Supplementary Note: Point mutations in an 84-residue minibinder against a phage tail assembly protein

The surface that the binder covers on the target, a phage tail assembly protein, is helical and mixed in character. Its nonpolar part comprises target Phe39, Leu46, Met53, Phe80 and Val84. Around these lie the charged target residues Arg36, Glu47 and Glu77 and the polar Thr50 and Asn81. All structures and outcomes described here are computed predictions; no binding has been measured in an assay.

Target sequence: MESLLDSMTITLSRPFIIKGESCDTITIREPKLRDRIMFSNDKSGLEERTATMLARLANLEREDLYALPACDYDQIEAAFNELVKHPKDRHQI

In the starting minibinder, helix 2 supplies most of the modelled interface. Binder Trp33, Phe36, Leu37 and Met40 cover the nonpolar patch, Tyr39 lies against target Leu46, and Asp30 forms a salt bridge with target Arg36. The Met40 backbone and Thr44 each hydrogen-bond to target Asn81. From helix 3, Arg60 and Arg64 form salt bridges with target Glu77 and Glu47, and Leu67 meets Leu46. Each mutant below carries one mutation and is compared with the current lead, which at first is this design.

Starting binder sequence: SEALRQEVRREAVRYFGALIDEAIASGSPDYGWEVFLAYMRVSTRIAQPGLSAADLRQIRRDARAVLREKQPELDRLEEELRRQ

Folding the sequences together gives this model.
């Protein structure tokens, strides 16, 4: 079970160095109203705003997110798409 | 088949454009969040089963082009909402 009510944990395709430590997983928290407000106030381009939002939810630096393999980044996006749904409507990713 | 995958890609981008048009027509103060959610939905493998990573990247590129084309309308909506 990689999902809780307020977060989802993805397993990375390979170990990844985050803040000097080898990590096998990334945990993404559920967005809150403040996250929507910060996103709405961000006037950067869509991809940059998205990366800023996802990095914040994952407690990562944006540069760490940019360095991830595309398949791992895609899993973070998938987790986000589930976390914005009502918990009863979520699917395992 | 490649033909089927191409049609699925085109349909995904078409629906993204329609969702942007709906947000503009509604005048929603939350249009930015609505457009973002629509973009995330069409650009993820979960929302588009059977597509490769390359297909998803193409959908993302095409969706960005649609957004760029509609940006002037979104800017006008933003200005209208700020006056309220």
């Amino acid at each position: 079970m990689e999902s809780l009510l307020d977060s989802m944990t993805i397993t990375l395709s390979r170990p990844f160095i985050i803040k000097g430590e080898s990590c096998d997983t990334i945990t993404i928290r559920e967005p809150k109203l403040r996250d929507r407000i910060m996103f709405s106030n961000d006037k950067s381009g869509l991809e940059e705003r998205t990366a800023t939002m996802l990095a914040r939810l994952a407690n990562l630096e944006r540069e760490d997110l940019y360095a991830l393999p595309a398949c791992d980044y895609d899993q973070i996006e998938a987790a986000f798409n589930e976390l914005v749904k009502h918990p009863k409507d979520r699917h395992q990713i | 088949s490649e033909a089927l995958r191409q049609e699925v890609r085109r349909e995904a981008v078409r629906y993204f454009g329609a969702l942007i048009d709906e947000a503009i027509a509604s005048g929603s103060p939350d249009y930015g969040w609505e457009v973002f959610l629509a973009y995330m939905r069409v650009s993820t493998r979960i929302a588009q089963p059977g597509l490769s990573a390359a297909d998803l990247r193409q959908i993302r590129r095409d969706a960005r082009a649609v957004l760029r084309e509609k940006q002037p309308e979104l800017d006008r909506l933003e200005e209208e909402l700020r006056r309220q």

The first mutation, p.Ile24Glu in helix 1, outperforms the starting design by a wide margin in silico, and the mutant becomes the current lead. Ile24 has no lasting contact with the target, whereas Glu24 sits against target Ser40 and forms a salt bridge with target Arg49. The binder also shifts: Arg9 now pairs with target Glu47, Val13 touches Glu47 and Ile20 meets Leu46, while the Arg60 and Arg64 salt bridges are lost. Opposite charges at Glu24 and Arg49 probably contribute, though the shift clouds how much.

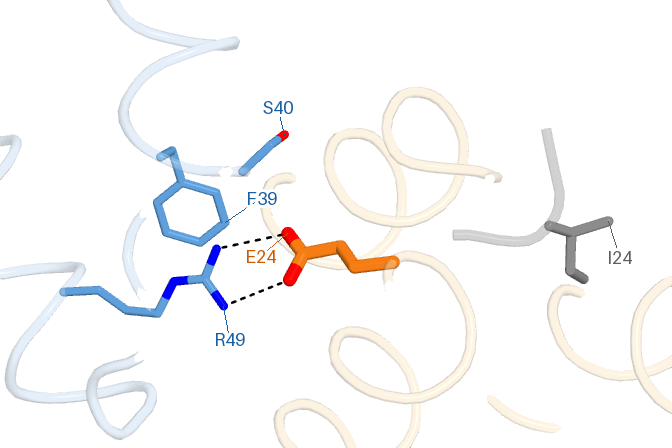
Close-up of p.Ile24Glu with target Phe39, Ser40 and Arg49 in blue, the old side chain in gray and the new one in orange, the old binder being laid onto the new pose. Throughout, dashed lines are the polar contacts of just the one model drawn; only those that persist from model to model count as bonds in the text.

The mutation p.Gly17Ile, also in helix 1, is predicted to be strongly deleterious, and the current lead stands. Gly17 only grazes target Leu46. With Ile17 the model no longer settles on a reliable placement, so its contacts cannot be read. A likely reason is that the larger side chain does not fit where glycine, which has none, does.

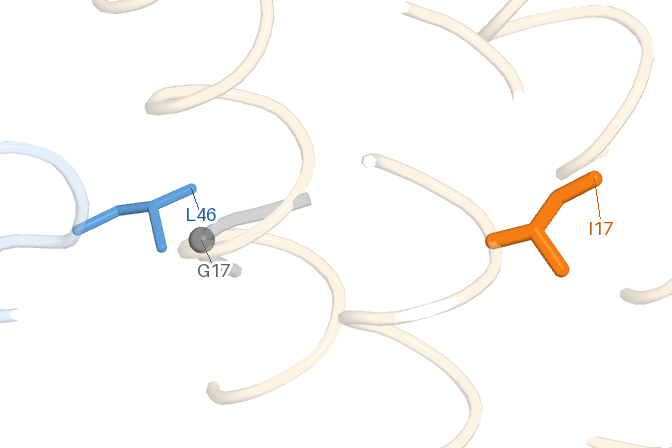
Close-up of p.Gly17Ile beside target Leu46, with the mutant laid onto the earlier design's pose.

With p.Glu24Met, computed binding goes down sharply, so Glu24 is kept. Met24 makes no lasting contact, and the links to target Ser40 and Arg49 disappear. The binder shifts again: Arg60 and Arg64 regain their salt bridges with target Glu77 and Glu47, while the Arg9, Val13 and Ile20 contacts vanish. The uncharged methionine cannot replace the salt bridge to Arg49, which plausibly explains part of the loss.

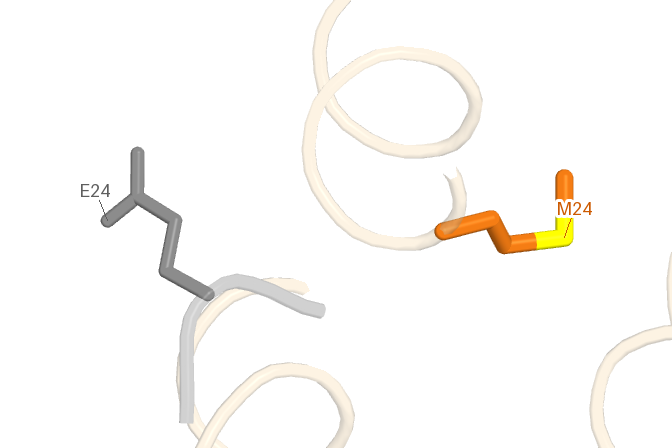
Close-up of p.Glu24Met, with the old binder laid onto the new pose and no target residue close enough to be drawn.

The mutant p.Glu24Arg underperforms the current lead by a large margin in silico and is not carried forward. No reliable placement emerges, so there are no new contacts to interpret. Arginine would bring a positive charge to the place where Glu24 pairs with the positive target Arg49, and repulsion is the probable problem.

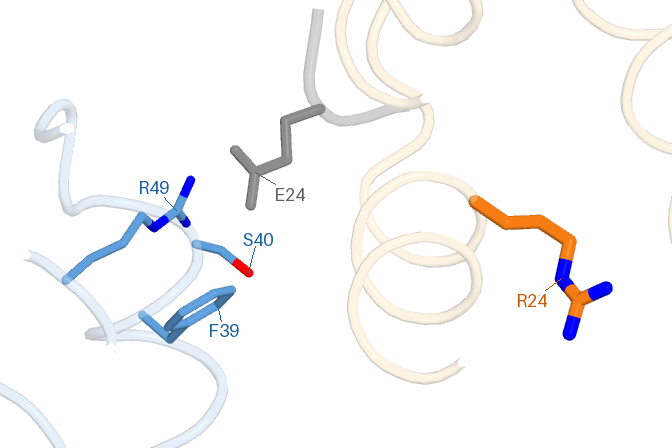
Close-up of p.Glu24Arg near target Phe39, Ser40 and Arg49, with the mutant laid onto the earlier design's pose.

In helix 2, p.Thr44Val is predicted to be beneficial, and this mutant, which also carries Glu24, becomes the current lead. Thr44 touches target Ala78 and hydrogen-bonds to Asn81. Val44 gives up that hydrogen bond but lies against both Ala78 and Glu77. Elsewhere, Glu24 gains a salt bridge with target Lys43. The nonpolar valine may simply suit the surface at Ala78 better than threonine does.

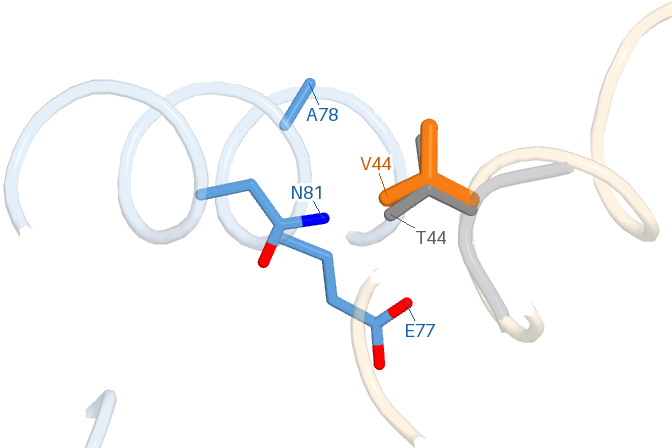
Close-up of p.Thr44Val with target Glu77, Ala78 and Asn81.

The mutation p.Met40Tyr, in the middle of helix 2, is predicted to be deleterious, so the lead keeps methionine. Met40 touches target Thr50, Glu77 and Phe80, and its backbone hydrogen-bonds to Asn81. Tyr40 keeps the three side-chain contacts, adds one with Asn81 and hydrogen-bonds through its side chain to the Glu77 backbone. The Met40 backbone hydrogen bond is lost, however, as are a Ser43 hydrogen bond to Glu77 and the Ala47 contact with Asp74. The bulkier ring perhaps disturbs these neighbors.

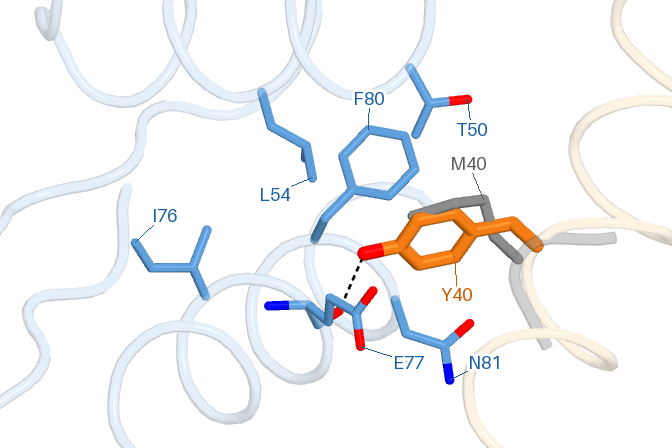
Close-up of p.Met40Tyr with target Thr50, Leu54, Ile76, Glu77, Phe80 and Asn81.

For p.Val13Tyr, in helix 1, the prediction is neutral, and Val13 stays. Valine rests against target Glu47; tyrosine does the same and adds a hydrogen bond to it. That extra polar contact brings no computed gain.

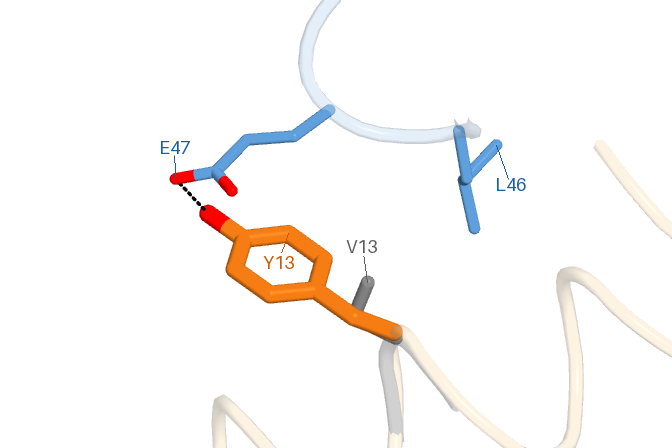
Close-up of p.Val13Tyr with target Leu46 and Glu47.

The mutant p.Glu24Gln performs on a par with the current lead in silico, and the lead is unchanged. Gln24 still touches target Ser40 and replaces the salt bridge to Arg49 with a hydrogen bond, but the salt bridge to Lys43 is gone. A polar side chain that can still engage Arg49 appears sufficient here, even without a full charge.

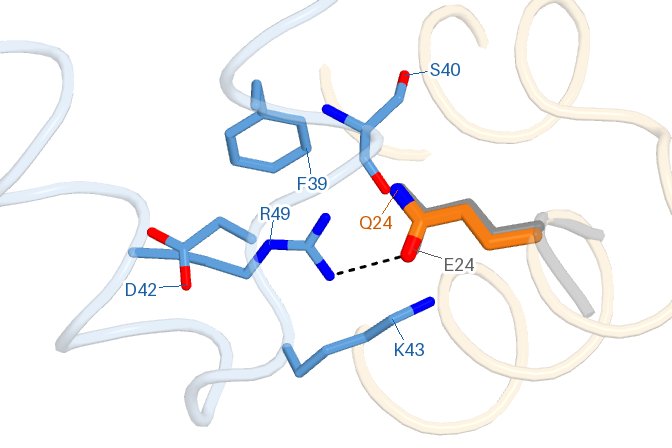
Close-up of p.Glu24Gln with target Phe39, Ser40, Asp42, Lys43 and Arg49.

At the start of helix 2, p.Pro29Asp leaves computed binding essentially unchanged, and proline is retained. Pro29 hardly reaches target Ser40, whereas Asp29 rests against it. The added contact is evidently worth little in the prediction.

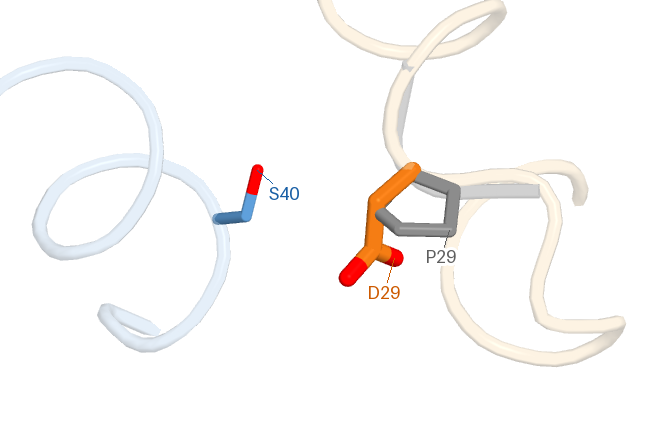
Close-up of p.Pro29Asp with target Ser40.

The mutation p.Glu24Asp is likewise predicted to be neutral, and Glu24 remains in the lead. Asp24 keeps the salt bridge to target Arg49 and the contact with Ser40, to which it now also hydrogen-bonds, while losing the salt bridge to Lys43. Aspartate is shorter but carries the same negative charge, which probably explains why it is tolerated.

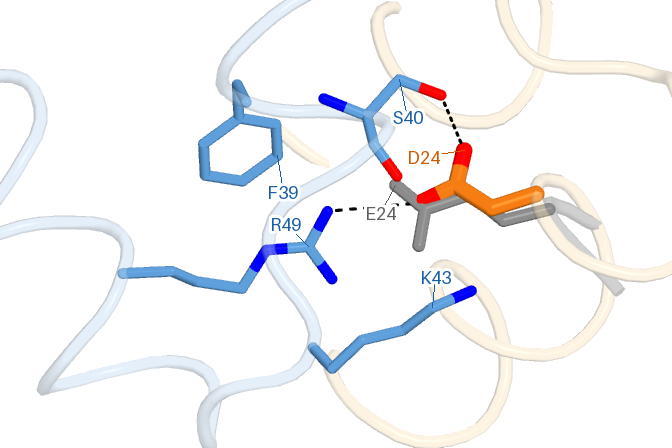
Close-up of p.Glu24Asp with target Phe39, Ser40, Lys43 and Arg49.

Computed binding holds steady with p.Tyr39Met in helix 2, and Tyr39 is kept. Both side chains lie against target Leu46. Around them, Val44 exchanges its contact with Glu77 for one with Asn81, and the Glu24 salt bridge to Lys43 is lost. Methionine offers Leu46 a nonpolar partner, so the aromatic ring seems dispensable.

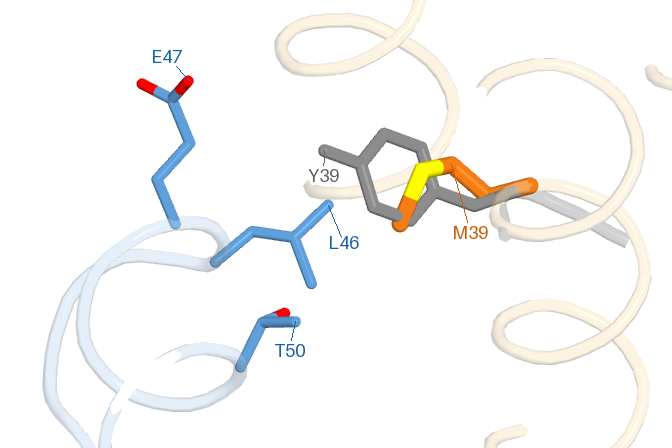
Close-up of p.Tyr39Met with target Leu46, Glu47 and Thr50.

The mutant p.Arg41Tyr, also altered in helix 2, underperforms the current lead in silico and is set aside. Arg41 and Tyr41 alike make only marginal contact with target Asn81, and no other contact changes. The modelled interface therefore does not explain the drop.

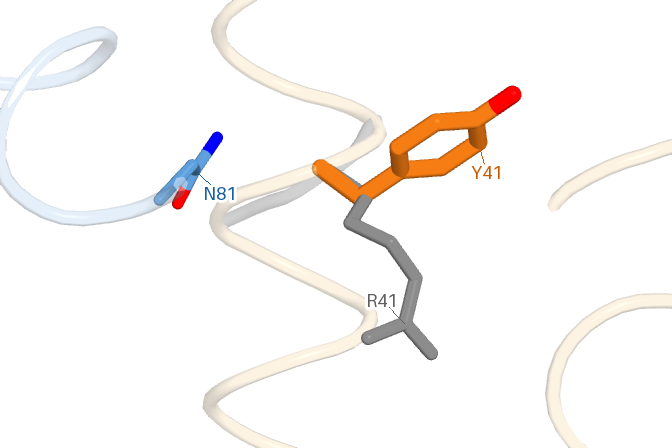
Close-up of p.Arg41Tyr with target Asn81.

The mutation p.Ile20Arg, in helix 1, is predicted to be highly deleterious, so isoleucine stays. Ile20 lies against target Leu46. Arg20 leaves Leu46 for Phe39 and comes close to Arg49, and the Glu24 salt bridge to Lys43 disappears. Two positive charges near each other are a plausible cause.

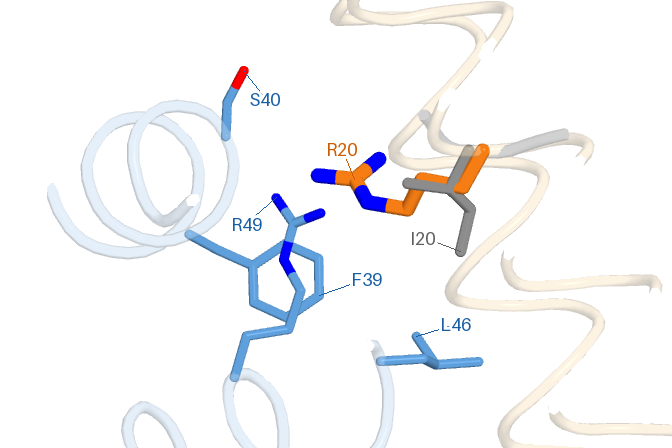
Close-up of p.Ile20Arg with target Phe39, Ser40, Leu46 and Arg49.

For p.Met40His, computed binding goes down steeply, and Met40 is retained. His40 still touches target Glu77 and Phe80, adds contact with Asn81 and hydrogen-bonds through its side chain to the Glu77 backbone. It loses the contact with Thr50 and the backbone hydrogen bond to Asn81. As with tyrosine, the new polar link does not compensate; histidine is also more polar than methionine, which may suit the neighboring Phe80 less well.

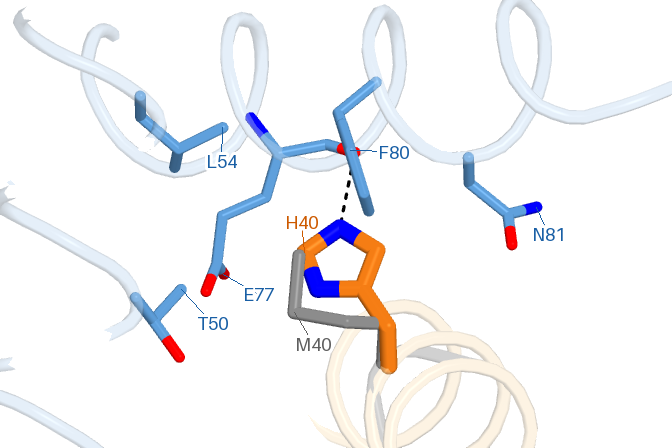
Close-up of p.Met40His with target Thr50, Leu54, Glu77, Phe80 and Asn81.

The mutation p.Phe36His, in helix 2, proves neutral in the prediction, and the lead keeps phenylalanine. Phe36 touches target Phe39, Leu46, Thr50, Met53 and Phe80. His36 retains only Phe39 and Met53 from that set, and gains a hydrogen bond to Thr50. That bond may offset the lost nonpolar contact, but the contacts alone cannot settle the matter.

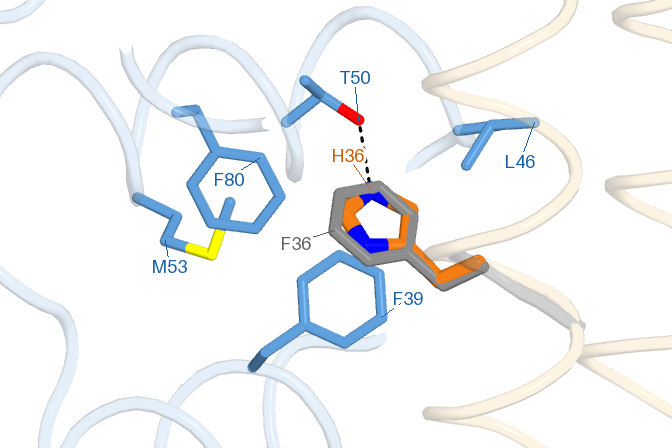
Close-up of p.Phe36His with target Phe39, Leu46, Thr50, Met53 and Phe80.

The mutant p.Ile20Met matches the current lead in silico, and Ile20 stays. Met20 keeps the contact with target Leu46 and adds Phe39, while Glu24 loses its contact with Ser40 and its salt bridge to Lys43. Both side chains are nonpolar, which suits Leu46.

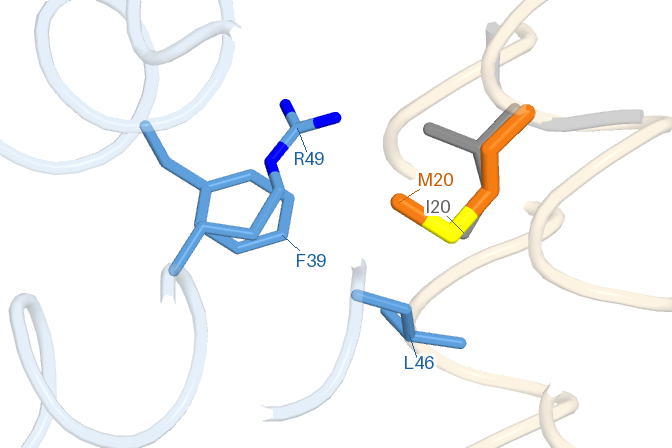
Close-up of p.Ile20Met with target Phe39, Leu46 and Arg49.

The mutation p.Tyr39Glu is predicted to be severely deleterious, and Tyr39 remains. Glu39 still touches target Leu46, but the binder shifts. Lost with that shift are the salt bridges from Asp21 to Arg49 and from Glu24 to Lys43, and the Met40 backbone hydrogen bond to Asn81. A charged side chain is probably a poor partner for nonpolar Leu46.

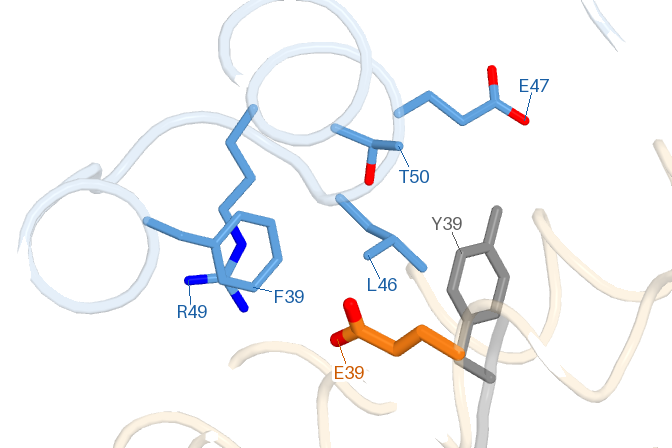
Close-up of p.Tyr39Glu with target Phe39, Leu46, Glu47, Arg49 and Thr50.

The best design overall is thus the double mutant p.Ile24Glu/p.Thr44Val, which is predicted to bind far better than the starting minibinder.

Final binder sequence: SEALRQEVRREAVRYFGALIDEAEASGSPDYGWEVFLAYMRVSVRIAQPGLSAADLRQIRRDARAVLREKQPELDRLEEELRRQ

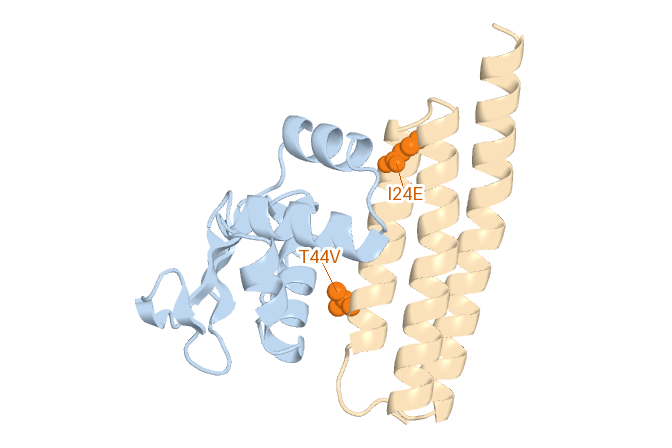
The whole final complex, with the target in pale blue, the binder in pale orange and the side chains that differ from the start shown as orange spheres.

Taken together, the predictions favor a binder that matches each part of this target in kind. Position 24 needs a polar side chain able to engage target Arg49: glutamate, aspartate and glutamine score alike, whereas isoleucine, methionine and arginine fare far worse. The extra salt bridge to Lys43 appears dispensable, since several neutral mutants lack it. Facing target Leu46, positions 20 and 39 favor uncharged side chains, with isoleucine or methionine at 20 and tyrosine or methionine at 39; arginine at 20 and glutamate at 39 are to be avoided. Position 40 favors methionine over tyrosine or histidine, and position 44 favors valine over threonine. Position 17 should stay glycine rather than isoleucine. Position 36 accepts phenylalanine or histidine, while positions 13 and 29 tolerate the single changes tried. Arginine is preferred to tyrosine at 41, for reasons the contacts do not reveal. Trp33 and Leu37, on the nonpolar patch, and Asp21 and Asp30, paired with target Arg49 and Arg36, also belong to the final modelled interface, but no mutation tests them. More broadly, an added hydrogen bond or contact does not by itself promise better predicted binding.